User: The target is a DUF2846 domain-containing protein: MKNFPFSVLLVSSLLTACVSANPEKAPHGGGPGSGSVVFYRTHSLQATLADAYIGTGDDYFLQLDEDEYTRVEVKGGFHQFRARAQGSVSSDTRVKVNPGETVCVEARPNYEELEWLAVPFVNAFIPSFVLEETPCPSAEEMSRWTRV
The starting design is a 70-residue minibinder: QLLEFFFDFYLYHFLSELSAARDSRSRRRFLRKLRRARRRLESPEGKNDPSIVREEIRIIEAMIRIVEAL
How does it sit?

Advisor: All structures and effects here are computed, and none is confirmed by experiment. The binder's first helix runs from target Leu117 and Ala118 toward Gln86, with binder Tyr10, His13 and Glu17 along the target's Leu45–Asp51 loop. Its second helix presents Arg29, Lys33, Arg36 and Arg40 to an acidic patch formed by target Asp51, Asp65 and Glu66.

User: The first step is K33N. Would it outcompete the starting design?

Advisor: No, it is predicted to lose badly. Binder Lys33 lies against target Leu49 and forms salt bridges with Asp51 and Asp65. With the shorter, uncharged asparagine, the binder cannot be placed reliably, suggesting that lysine's reach and charge anchor it.

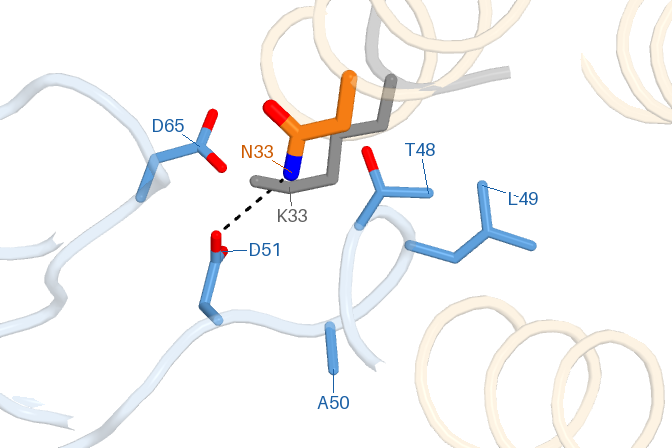
K33N near target Leu49, Asp51 and Asp65, with the old side chain gray, the new one orange and target residues blue. Throughout, dashed lines are the polar contacts of just the one model drawn; the text goes by what most predictions agree on, which may be fewer bonds.

User: How does H13Q affect the thermodynamic favourability of binding?

Advisor: Predicted favourability goes up. Binder His13 rests on target Ala50, whereas glutamine meets Leu49 and hydrogen-bonds to the Gln46 backbone. The more flexible side chain probably fits this loop better. This becomes the baseline, the best design so far.

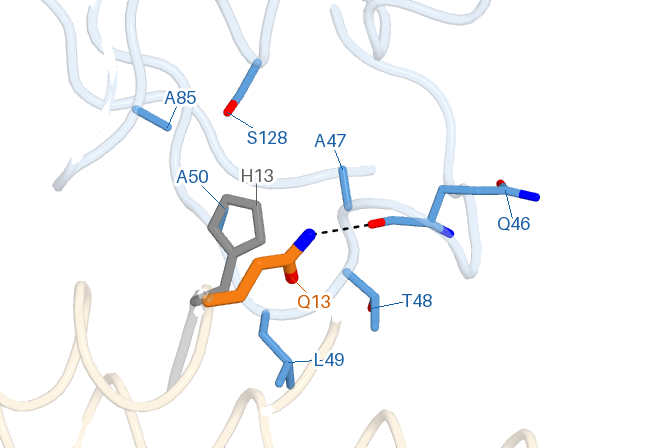
H13Q near target Gln46, Leu49 and Ala50.

User: Does Y10M+Y12Q+K33S tighten or loosen the modelled complex?

Advisor: It loosens it greatly, leaving no dependable placement. Binder Tyr10 and Tyr12 had hydrogen-bonded to the backbones of target Leu45 and Gly87, respectively. Losing Lys33 could alone explain the result, so the tyrosines' share is unknown.

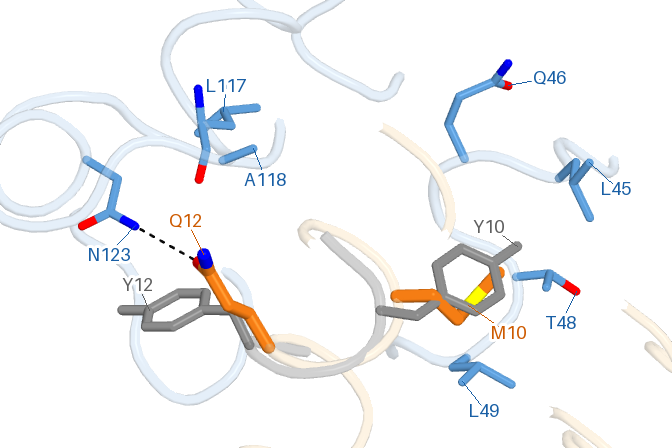
Y10M and Y12Q near target Leu45, Leu49 and Asn123.

User: Should I expect E17R to boost binding?

Advisor: No, expect a steep decline. Binder Glu17 touches target Ala50 and Gln86 and hydrogen-bonds to the backbone of Asp51, despite their like charges. Arginine gains a salt bridge with Asp51 but loses that backbone bond and the Ala50 contact. Perhaps another positive charge crowds binder Arg29 and Lys33, which already pair with Asp51.

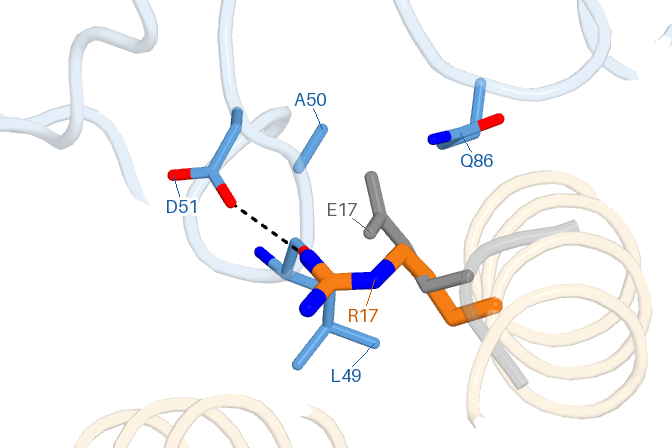
E17R near target Ala50, Asp51 and Gln86.

User: Would K33N outcompete the baseline now that it carries Gln13?

Advisor: No, a heavy loss is predicted, again without a reliable placement. Binder Gln13 apparently cannot compensate for losing the salt bridges to target Asp51 and Asp65.

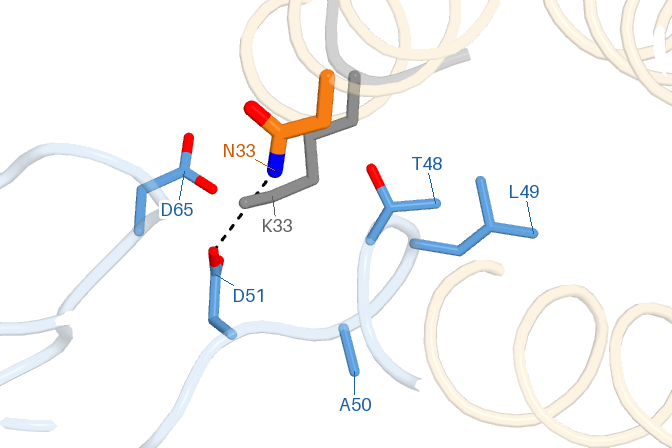
K33N near target Leu49, Asp51 and Asp65.

User: What does L15N+R36L do to the favourability of binding?

Advisor: Computed favourability drops sharply. Binder Arg36 hydrogen-bonds to target Thr48 and forms salt bridges with Asp65 and Glu66, while leucine merely grazes Glu66. That loss is the likely cause, though L15N, which makes no lasting target contact, could disturb the binder's fold.

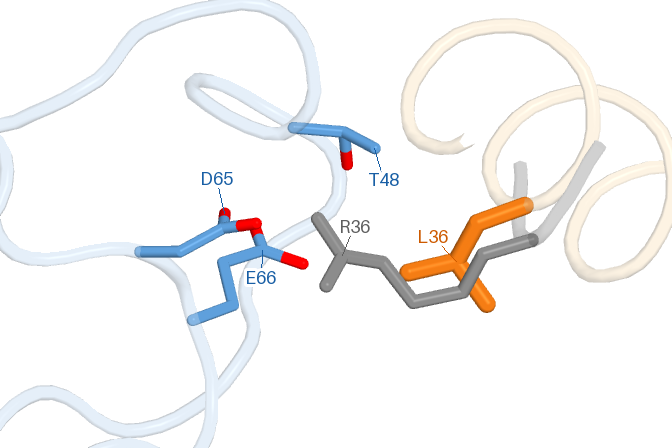
R36L near target Thr48, Asp65 and Glu66.

User: Is the modelled complex tighter or looser with F9I+Y12R+R40D?

Advisor: Tighter, and all three substitutions enter the baseline. Binder Ile9 meets target Ala118, where phenylalanine met Gln46 and Leu117. Binder Arg12 keeps tyrosine's hydrogen bond to the target's Gly87 backbone and adds one to that of Asn123. Binder Asp40 gives up arginine's bonds to target Thr48 and Glu66 and faces Glu66 with a like charge. Gains along the first helix may outweigh that, but no substitution is isolated.

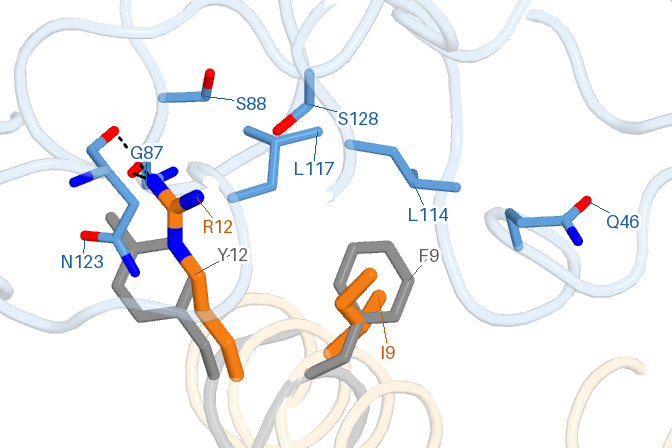
F9I and Y12R near target Gln46, Gly87, Leu117 and Asn123.

User: Is a boost likely from R29D+F30V?

Advisor: No, expect little change, so the baseline stays. Binder Phe30 only brushes target Leu49, and valine drops that contact. Binder Asp29 replaces a salt bridge to target Asp51 with a like-charge approach. The contacts don't explain why this costs so little.

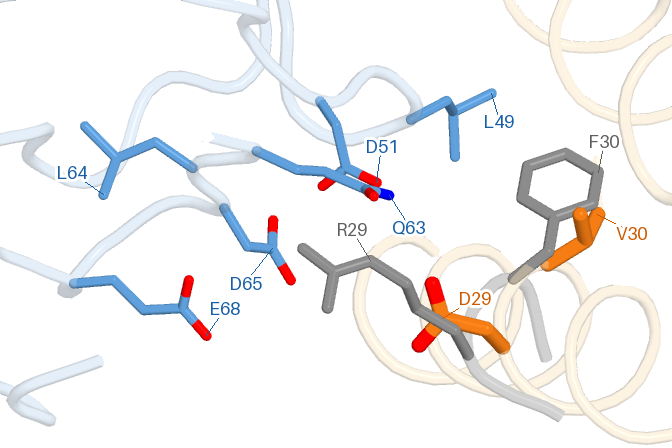
R29D and F30V near target Leu49, Asp51 and Gln63.

User: Would R12M+E17F beat the baseline?

Advisor: Plausibly not; they are predicted to be evenly matched. Binder Met12 trades arginine's backbone bonds for contact with target Pro120, while still touching Asn123. Binder Phe17 makes no lasting target contact, but binder Ser16 gains a hydrogen bond to the target's Gln86 backbone, which may compensate.

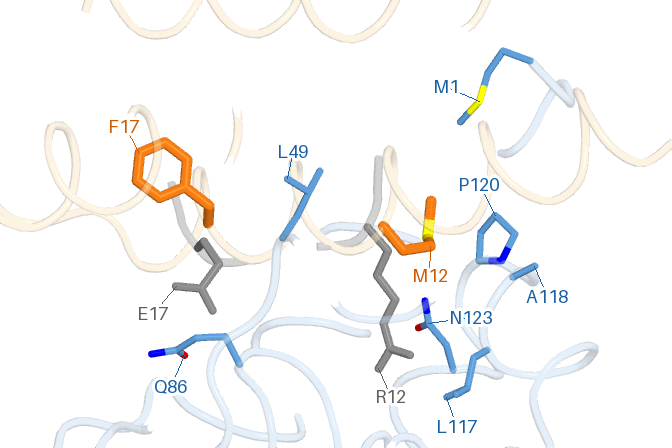
R12M and E17F near target Gln86, Pro120 and Asn123.

User: How does E17F+R32D affect favourability?

Advisor: It is essentially unaffected in the prediction. Binder position 32 has no lasting target contact either way. Glu17's contacts again vanish as binder Ser16 bonds to target Gln86, suggesting that this glutamate is replaceable.

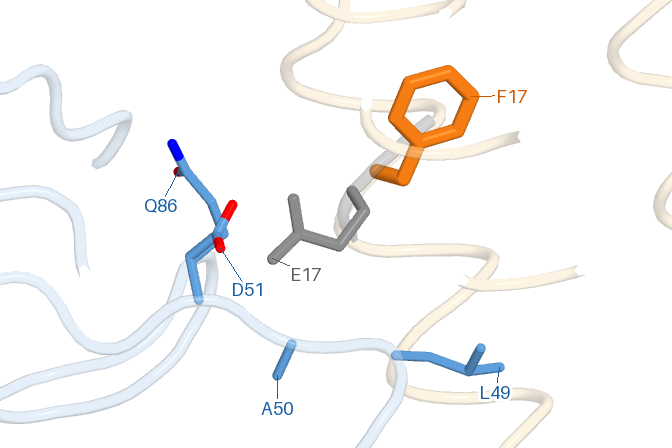
E17F near target Ala50, Asp51 and Gln86.

User: Does F6Q tighten or loosen the complex?

Advisor: Neither; the modelled complex is about as tight. Binder Gln6 reaches target Leu45, where phenylalanine had no lasting contact, but binder Phe5 loses target Leu114. The two changes may cancel.

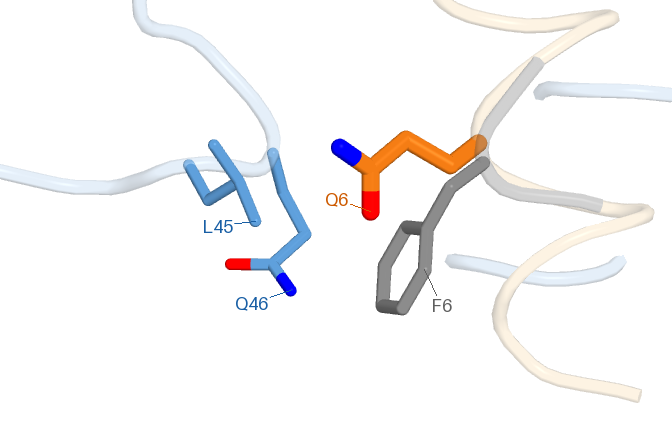
F6Q near target Leu45 and Gln46.

User: Should I expect stronger binding from D8V+Q13M?

Advisor: Yes, a boost is predicted, and this becomes the baseline. Binder Val8 touches target Ala118 as aspartate did, plausibly a better match for that nonpolar residue. Binder Met13 gives up glutamine's backbone hydrogen bonds and lies along target Gln46, Ala47, Leu49 and Ala50. Either substitution could contribute.

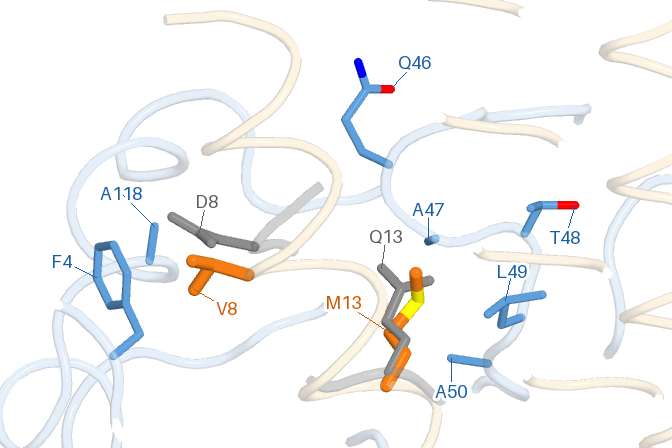
D8V and Q13M near target Gln46, Ala47, Leu49, Ala50 and Ala118.

User: Would E17K outcompete the baseline?

Advisor: No, it is predicted to fall far behind. Binder Lys17 exchanges glutamate's contacts for salt bridges with target Asp51 and Asp65, but the binder shifts: its Phe5, Val8 and Tyr10 lose target Leu114, Ala118 and Thr48, respectively. Since arginine also fares poorly while phenylalanine is tolerated, positive charge here seems to be the problem.

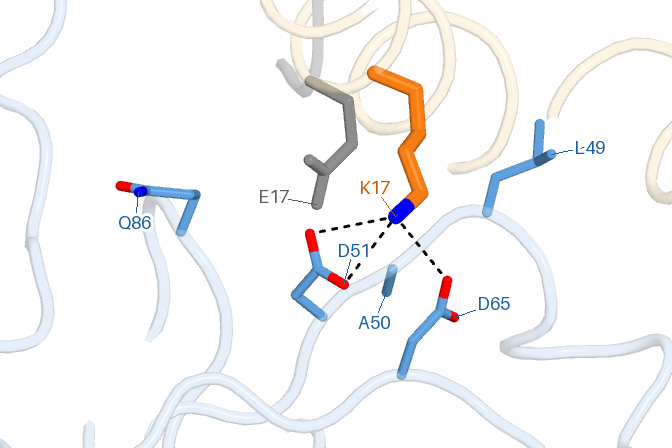
E17K near target Asp51, Asp65 and Gln86.

User: What happens to favourability with F5M+L34I?

Advisor: Computed favourability holds roughly steady. Binder Met5 keeps phenylalanine's contacts with target Glu115 and Ala118, while binder Ile9 picks up the Leu114 it leaves. Binder Ile34 meets target Leu49 just as leucine does. Both positions seem to accept another hydrophobic side chain.

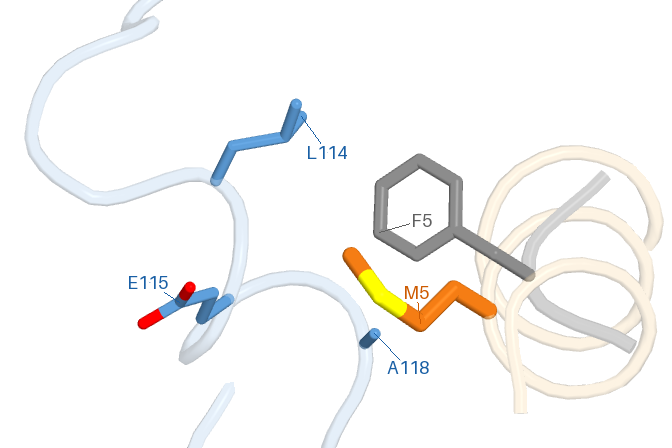
F5M near target Leu114, Glu115 and Ala118.

User: Does M13Q+F30L+I60V tighten or loosen the modelled complex?

Advisor: Neither, to any clear degree. Binder Gln13 restores hydrogen bonds to the backbones of target Gln46 and Leu49. Binder position 30 still just skims Leu49, and position 60 stays off the interface. Glutamine and methionine thus look comparable, hinting that Val8 accounts for the earlier gain.

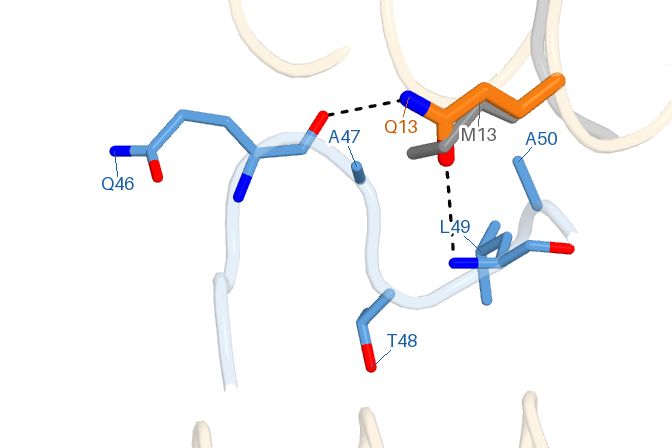
M13Q near target Gln46, Ala47, Leu49 and Ala50.

User: Can I expect a boost from F7V+A20E+D40L?

Advisor: No, expect a large decline. Binder Leu40 removes the like-charge approach to target Glu66 and touches Leu45. Binder Glu20 keeps alanine's contact with target Gln86 but loses Cys18. Binder position 7 has no lasting target contact, though shrinking it could affect the fold. The contacts single out no cause.

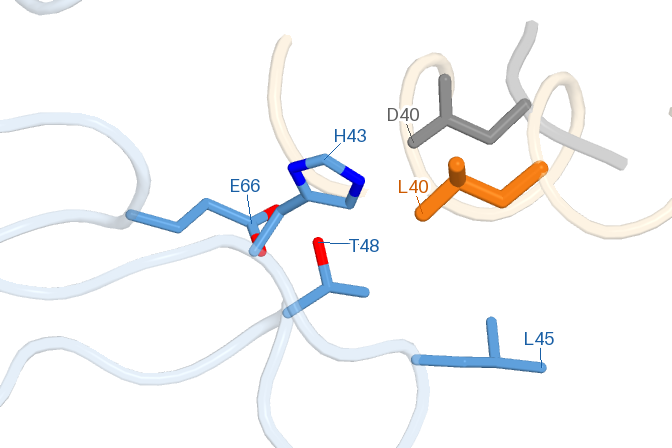
D40L near target His43, Leu45 and Glu66.

User: Which design is best overall?

Advisor: The baseline carrying D8V+F9I+Y12R+H13M+R40D relative to the start. Its interface is confidently modelled, and it is predicted to bind far better than the starting design: QLLEFFFVIYLRMFLSELSAARDSRSRRRFLRKLRRARRDLESPEGKNDPSIVREEIRIIEAMIRIVEAL

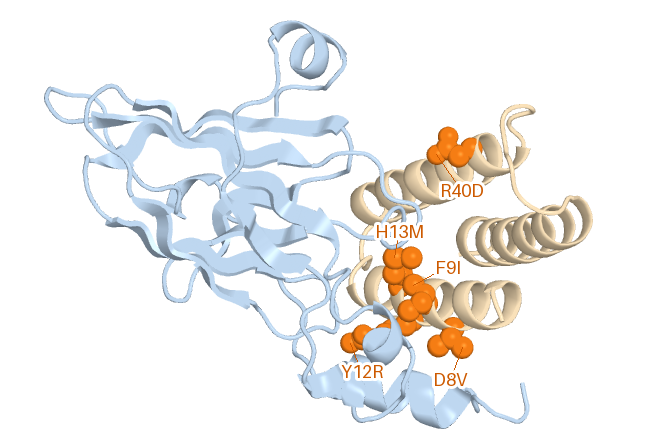
The whole final complex, with the target pale blue, the binder pale orange and side chains that differ from the start as orange spheres.

User: What does this target want from a binder?

Advisor: The predictions favor long, positive side chains at binder positions 33 and, less directly shown, 36, reaching target Asp51, Asp65 and Glu66. The salt bridges from positions 29 and 40 appear dispensable.

On the binder's first helix, they favor hydrophobic residues at 5, 8 and 9 against target Leu114, Leu117 and Ala118, and arginine or methionine at 12 beside target Asn123. The target's Leu45–Asp51 loop suits glutamine or methionine at binder position 13 and leucine or isoleucine at 34. Binder Tyr10 also holds that loop and is sensible to keep, though it is never changed alone.

They disfavor short, neutral residues at binder position 33, probably leucine at 36, the combination F7V+A20E+D40L, and arginine or lysine at 17, where a new salt bridge comes with much weaker predicted binding.